Target, a bacterial ThiS family protein: MPRITFTPHLRKHLRCDDQVVAGRTVREILDVLFAANPPLRGYLVDDQGRLRQHVAIFVGNTMIADRILQSDPVPDGGEVYIFQALSGG

Starting binder, an 89-residue minibinder: MSEIEKIRRLLREMVELIPEVDRRNAEKFRKVLENVKRNGEITDEDESLILEALNDYARIKKRLKKRSPEKAERLNKAVRELFKYLFEQ

Predicted structure:
């Protein structure tokens, strides 16, 4: 199962700890995270489900390419890093 | 070498690699580099500008790869390392 790492700002504001989440794409993982922590949705995506401008997601060492649908694949045992800049709220 | 000096070097790499395929976003990195050189630190505004520029990363990387796979790989490594220093500590 993929391992999810949040930057310190997200952990502090939303009490999101690093965790292991089922999912084969970034979007599948995000949907699990949002179901468990609904406030996280508004921090990471807009009304249409697109990544907010000041949010970045990496799968391993590669920044995701699909900011609209987050369809990027995540391998089993893969690392996902979710980053938000402070000024981007 | 200090973390701020490493960040400065990585910003120079962005300013070197990106202009041939995306001048507008290269200018955002140039502005951040100048702010870091002047202030000796990176600000929340600088971080936001970096993330704004990287919203187009998939397009930038694809264009750069068509010109030079080596430069595209250099860019990928530089972006990952920059996030390491800015956001994983």
């Amino acid at each position: 199962m993929p391992r999810i790492t949040f930057t310190p700002h997200l952990r502090k504001h939303l009490r999101c700890d690093d965790q292991v989440v089922a999912g084969r794409t970034v979007r599948e993982i995000l949907d699990v995270l949002f179901a468990a922590n609904p406030p996280l949705r508004g921090y990471l995506v807009d009304d249409q489900g697109r990544l907010r401008q000041h949010v970045a997601i990496f799968v391993g060492n590669t920044m995701i390419a699909d900011r609209i649908l987050q369809s990027d694949p995540v391998p089993d045992g893969g690392e996902v890093y979710i980053f938000q800049a402070l000024s981007g709220g | 070498m200090s973390e701020i000096e490493k960040i400065r070097r990585l910003l120079r790499e962005m300013v070197e690699l990106i202009p041939e395929v995306d001048r507008r976003n290269a200018e955002k990195f140039r502005k951040v580099l100048e702010n870091v050189k002047r202030n000796g630190e990176i600000t929340d505004e600088d971080e936001s500008l970096i993330l704004e520029a990287l919203n187009d990363y998939a397009r930038i990387k694809k264009r750069l790869k068509k010109r030079s796979p080596e430069k595209a790989e250099r860019l990928n490594k530089a972006v990952r390392e920059l996030f390491k220093y800015l956001f994983e500590q």

The site combines a hydrophobic strand surface (target Ala56, Phe58 and Phe83) with loops bearing target Gln53, His54, Asn61, Met63 and Ala85 to Ser87. The binder meets it with helices 3 and 4. All structures and binding effects described here come from computation rather than measurement. Each design is compared with the parent sequence, the best one up to that point.

## Design 1

Ser48Gln/Glu52His/Asn55Glu/Phe83Trp alters both helices. Binder Ser48 hydrogen-bonds to target Ser87, binder Glu52 and Asn55 meet target Gln53, and binder Phe83 rests on target Ala56, Phe58, Met63 and Phe83. Predicted binding deteriorates, and the parent sequence stays. No reliable pose emerges. Tryptophan may crowd the hydrophobic surface, or glutamate may forfeit the hydrogen bond from Asn55 to the target backbone.

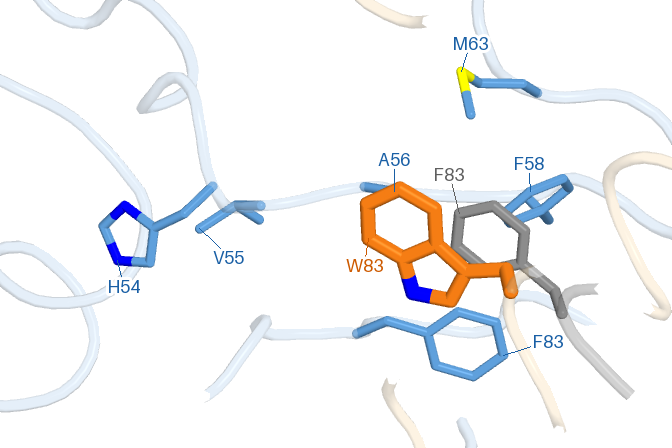
Phe83Trp, with the old side chain gray, the new one orange, and target residues, including Ala56, Phe58, Met63 and Phe83, blue. These views use one predicted model apiece and draw its polar contacts as dashes; the text goes by what most predictions agree on, which may be fewer bonds.

## Design 2

Asp44Val/Phe83Leu replaces an aspartate touching target Leu86 and the same central phenylalanine. With these edits, the binder is predicted to hold the target less tightly, so neither is kept. Its placement is uncertain, but leucine may cover the strand surface less fully than a ring.

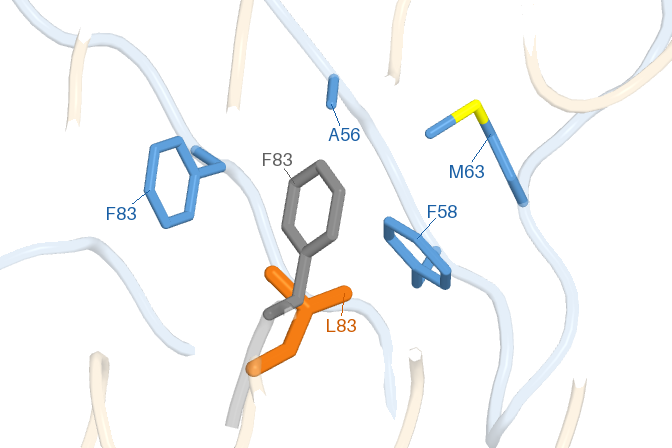
Phe83Leu beside target Ala56, Phe58, Met63 and Phe83.

## Design 3

Asp44Ser/Ala58Leu/Phe83His/Phe87Thr changes those positions again, plus binder Ala58, which touches target Ala65, and binder Phe87, which touches target Phe83. The prediction is a worse binder, and the edits are dropped. The new contacts cannot be assigned, though making both phenylalanines polar plausibly weakens hydrophobic packing.

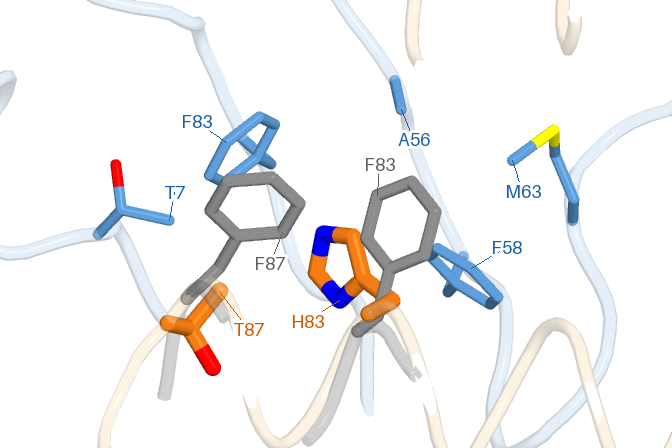
Phe83His/Phe87Thr laid onto the parent pose, near target Thr7, Phe58, Met63 and Phe83.

## Design 4

Val79Lys changes a helix 4 residue lying against target Phe58. Computed affinity is compromised, and valine stays. No dependable pose results. A likely cause is the cost of putting a long, charged side chain where a compact nonpolar one fits.

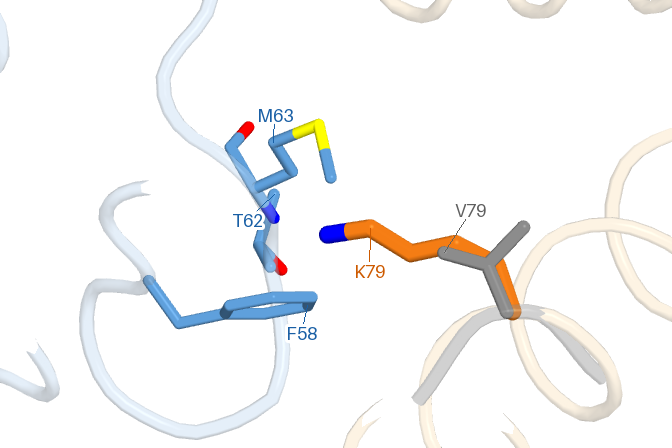
Val79Lys laid onto the parent pose, near target Phe58, Thr62 and Met63.

## Design 5

Leu54Met/Ala58Val edits helix 3 where it touches target Met63 and Ala65, respectively. Modelled binding deteriorates, and the parent sequence stands. The binder no longer settles into a clear position. Both edits preserve hydrophobicity, suggesting a problem of shape, or perhaps valine's lower helix propensity.

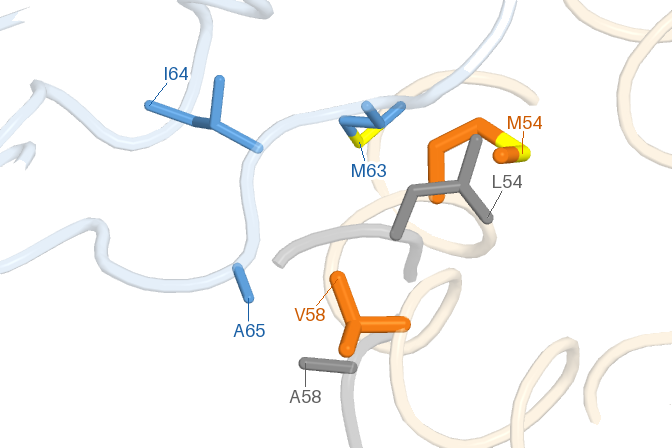
Leu54Met/Ala58Val beside target Met63, Ile64 and Ala65.

## Design 6

Ser48Thr/Leu51Gln/Ala58Arg/Phe87Ala replaces binder Leu51, nestled against target His54, Phe83 and Ala85, along with the partners of target Ser87, Ala65 and Phe83. With these edits, the binder is expected to bind less tightly and is set aside. Its pose is unresolved. Loss of nonpolar surface at binder positions 51 and 87 is one possible reason.

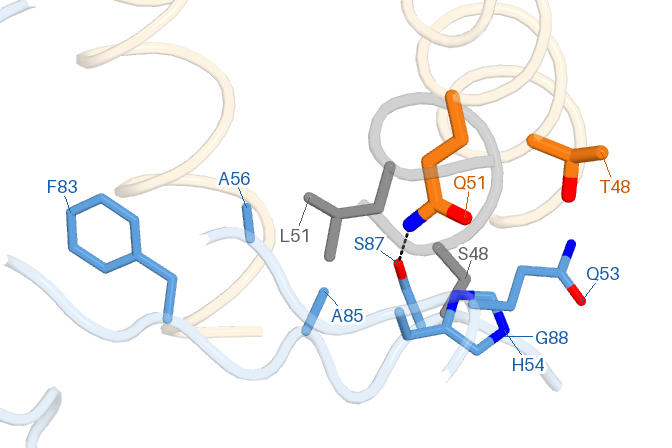
Ser48Thr/Leu51Gln near target His54, Phe83, Ala85 and Ser87.

## Design 7

Ser48Asp/Glu52Met/Phe83Pro/Phe87Asn changes the partners of target Ser87 and Gln53 and both rings facing target Phe83. The result is a worse predicted binder, which is discarded. There is no trustworthy pose to inspect, but proline probably distorts helix 4, compounding the loss of aromatic packing.

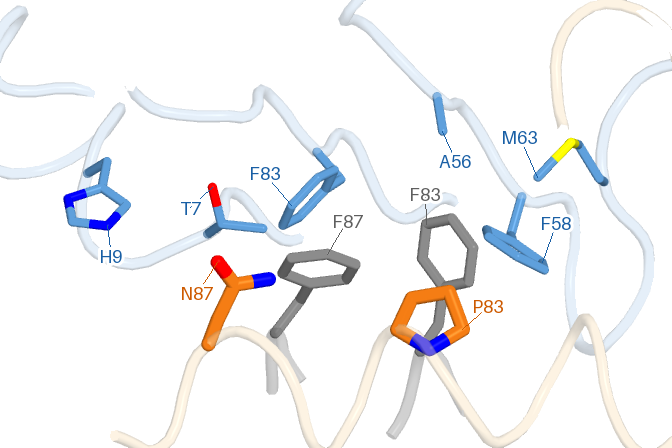
Phe83Pro/Phe87Asn laid onto the parent pose, near target Thr7, Phe58, Met63 and Phe83.

## Design 8

Glu52Ala/Phe87Arg replaces side chains that lean on target Gln53 and Phe83, respectively. Predicted affinity is compromised, and neither edit is retained. The bound arrangement is unclear. Charged arginine may be a poor substitute for a ring here, although the shortened residue 52 could also contribute.

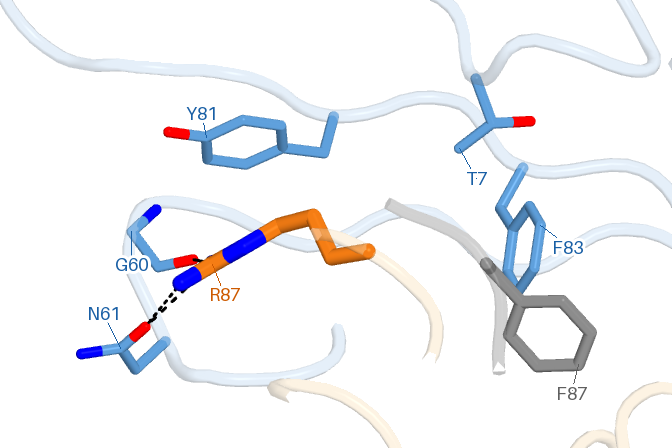
Phe87Arg near target Thr7, Tyr81 and Phe83.

## Design 9

Glu52Met/Phe87Lys revisits the same contacts with target Gln53 and Phe83. Computed binding deteriorates, leaving the parent sequence in place. Again the pose is uncertain. The shared loss of binder Phe87 is suggestive, but this design and the previous one also both lack Glu52.

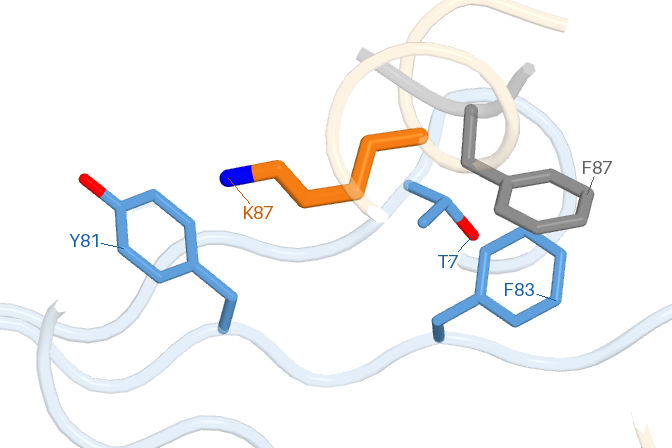
Phe87Lys laid onto the parent pose, near target Thr7, Tyr81 and Phe83.

## Design 10

Asp44Pro/Ala58Met/Val79Ala/Phe83Trp alters the contacts with target Leu86, Ala65, Phe58 and the wider strand surface. With these edits, the binder is modelled as binding less tightly, and none carries forward. No convincing complex forms. Helix strain from proline or a poorer fit around target Phe58 could be responsible.

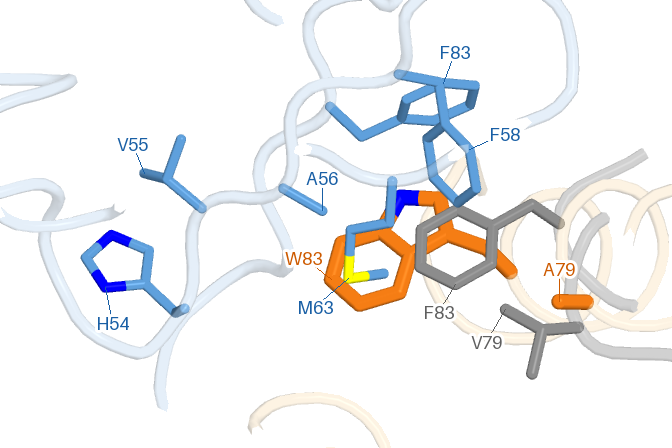
Val79Ala/Phe83Trp near target Ala56, Phe58, Met63 and Phe83.

## Design 11

Arg80Phe replaces a helix 4 arginine that lies against target Asn61. The prediction is a better binder, which becomes the parent sequence. Binder Phe80 still meets target Asn61 and also reaches target Phe58 and Tyr81, so the gain likely comes from extending the aromatic cluster. Elsewhere, binder Ser48 picks up target His54, while binder Asp44 leaves target Leu86.

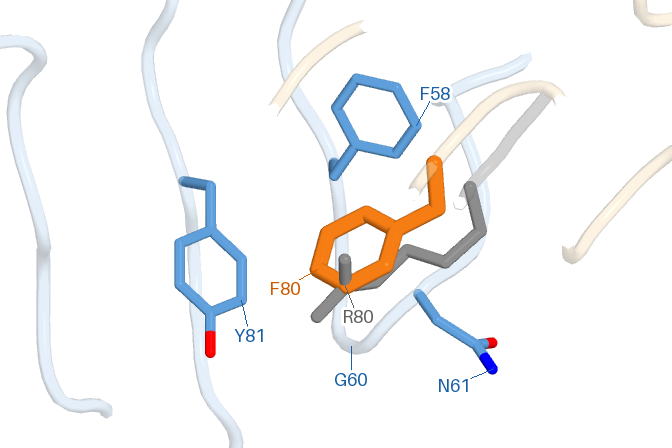
Arg80Phe beside target Phe58, Gly60, Asn61 and Tyr81.

## Design 12

In Leu51Thr/Glu52Asn/Ala58Phe/Phe87Tyr, the outgoing leucine touches target His54 and Ala85, the glutamate target Gln53, the alanine target Ala65, and the phenylalanine target Thr7 and Phe83 to Ala85. Predicted affinity is severely compromised, and the edits are dropped.

Binder Phe58 and Tyr87 keep most of the earlier contacts, but Thr51 only grazes target Gln53, and Asn52 has no lasting partner. Binder Ser48 loses target His54, and binder Asn55 loses both target Arg67 and its backbone hydrogen bond to target Gln53. This pattern suggests that helix 3 loosens.

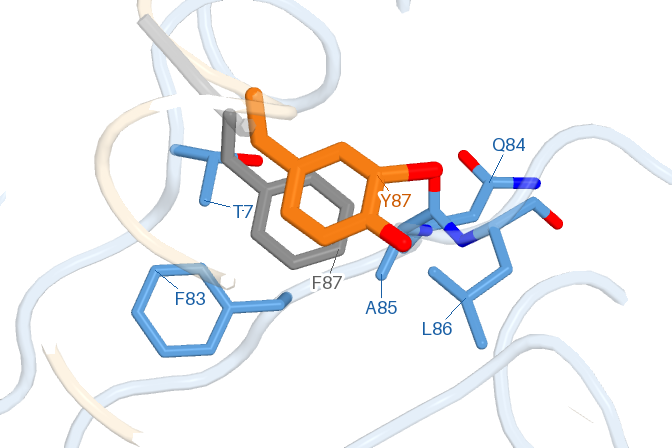
Phe87Tyr near target Thr7, Phe83, Gln84 and Ala85.

## Design 13

Leu51His changes only the leucine against target His54 and Ala85. Modelled binding deteriorates, and the parent sequence is unchanged. Histidine keeps both neighbours, but binder Ser48 loses target His54, and binder Asn55 trades its hydrogen bond to the target Gln53 backbone for one to target Arg67. The polar ring may be partly buried without a compensating hydrogen bond.

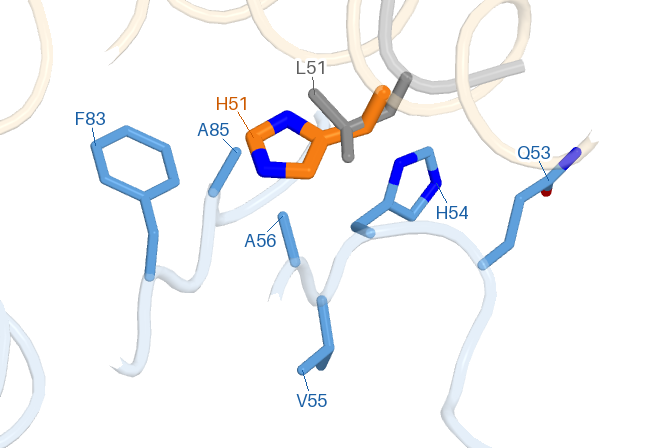
Leu51His near target Gln53, His54, Val55 and Ala85.

## Design 14

Arg67Lys edits a residue in binder helix 3 that makes no persistent contact with the target. With this edit, the binder is predicted to bind about as tightly, and the parent sequence is retained. Lysine also stays clear of the target, consistent with a charge-preserving swap outside the interface.

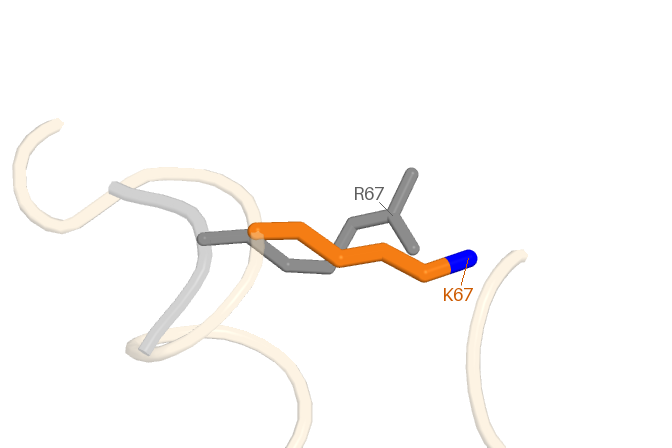
Arg67Lys, with no target residue near enough to be drawn.

## Design 15

Ser48Leu/Leu51His/Ala58Gly/Asn76Arg replaces the helix 3 partners of target His54, Ala85 and Ala65, plus a helix 4 asparagine hydrogen-bonded to target Asn61. The prediction is a far better binder, and all four edits enter the parent sequence.

Binder Leu48 lies against target His54 and Ser87. Binder His51 hydrogen-bonds to the backbone of target His54 and adds target Val55 to its neighbours. Binder Arg76 preserves the bonds to target Asn61 and reaches target Thr62, while Gly58 merely brushes target Ala65. Binder Val79 also gains target Met63.

Since Leu51His alone is predicted to weaken binding, the accompanying edits may position the histidine to satisfy its polar ring, or may simply outweigh its cost. No single edit can be credited.

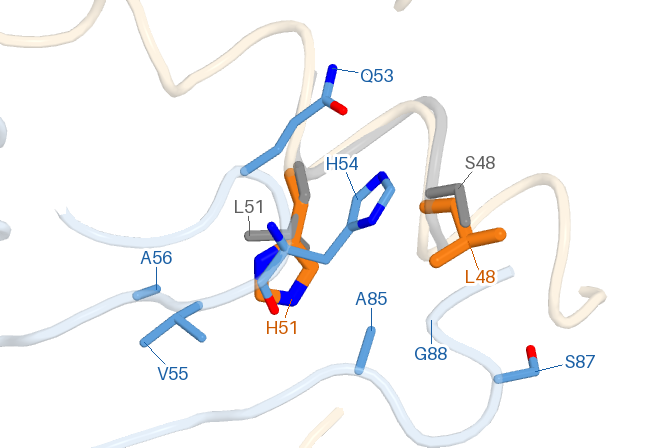
Ser48Leu/Leu51His near target His54, Val55, Ala85 and Ser87.

## Design 16

Phe29Leu/Lys84Met changes residues in helices 2 and 4, neither in sustained contact with the target. Computed affinity is improved, and both edits are kept. Binder Leu29 remains out of contact, and Met84 only skims target Phe83. These contacts do not readily explain the gain.

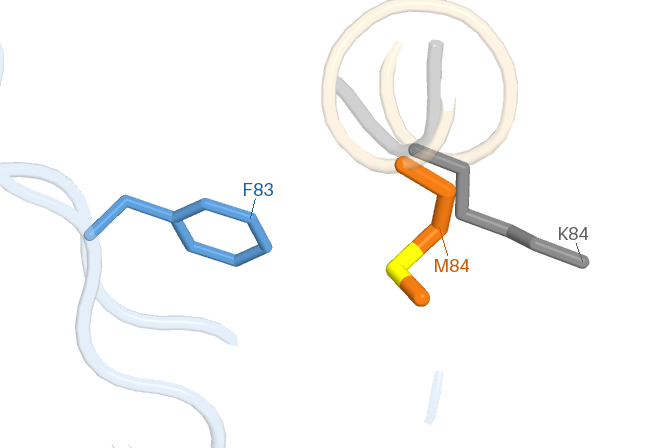
Lys84Met beside target Phe83.

## Resulting binder

Design 16 is the best overall and is predicted to bind far better than the start, with a confidently modelled interface. It carries Phe29Leu/Ser48Leu/Leu51His/Ala58Gly/Asn76Arg/Arg80Phe/Lys84Met.

Final binder: MSEIEKIRRLLREMVELIPEVDRRNAEKLRKVLENVKRNGEITDEDELLIHEALNDYGRIKKRLKKRSPEKAERLRKAVFELFMYLFEQ

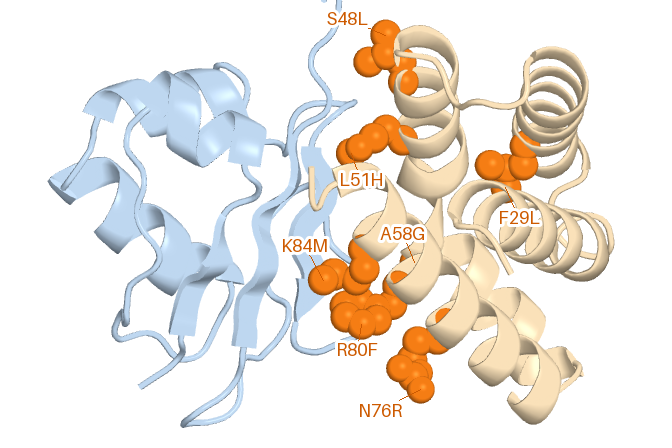
The final complex, with the target pale blue, the binder pale orange, and side chains that differ from the start as orange spheres.

The predictions favor a hydrophobic, largely aromatic face on helix 4. Binder Val79, Phe80, Phe83 and Phe87 together cover target Ala56, Phe58, Met63, Tyr81 and Phe83. Single edits support phenylalanine over arginine at 80 and valine over lysine at 79. Every design replacing binder Phe83 or Phe87 fares worse, even with another aromatic residue, although those edits never occur alone.

On helix 3, the favored binder sets Leu54 and Tyr57 against target Met63, and Leu48 against target His54 and Ser87. Polar side chains secure the loops: binder His51, Asn55 and Arg76 hydrogen-bond to the backbone of target His54, Gln53 and Asn61, respectively, and binder Glu52 also bonds to target His54. A small residue seems preferable at binder position 58, though the evidence comes only from combined edits.

The predictions argue against charge within the hydrophobic face, probably against proline in the contacting helices, and against a polar residue at binder position 51 that lacks a hydrogen-bond partner.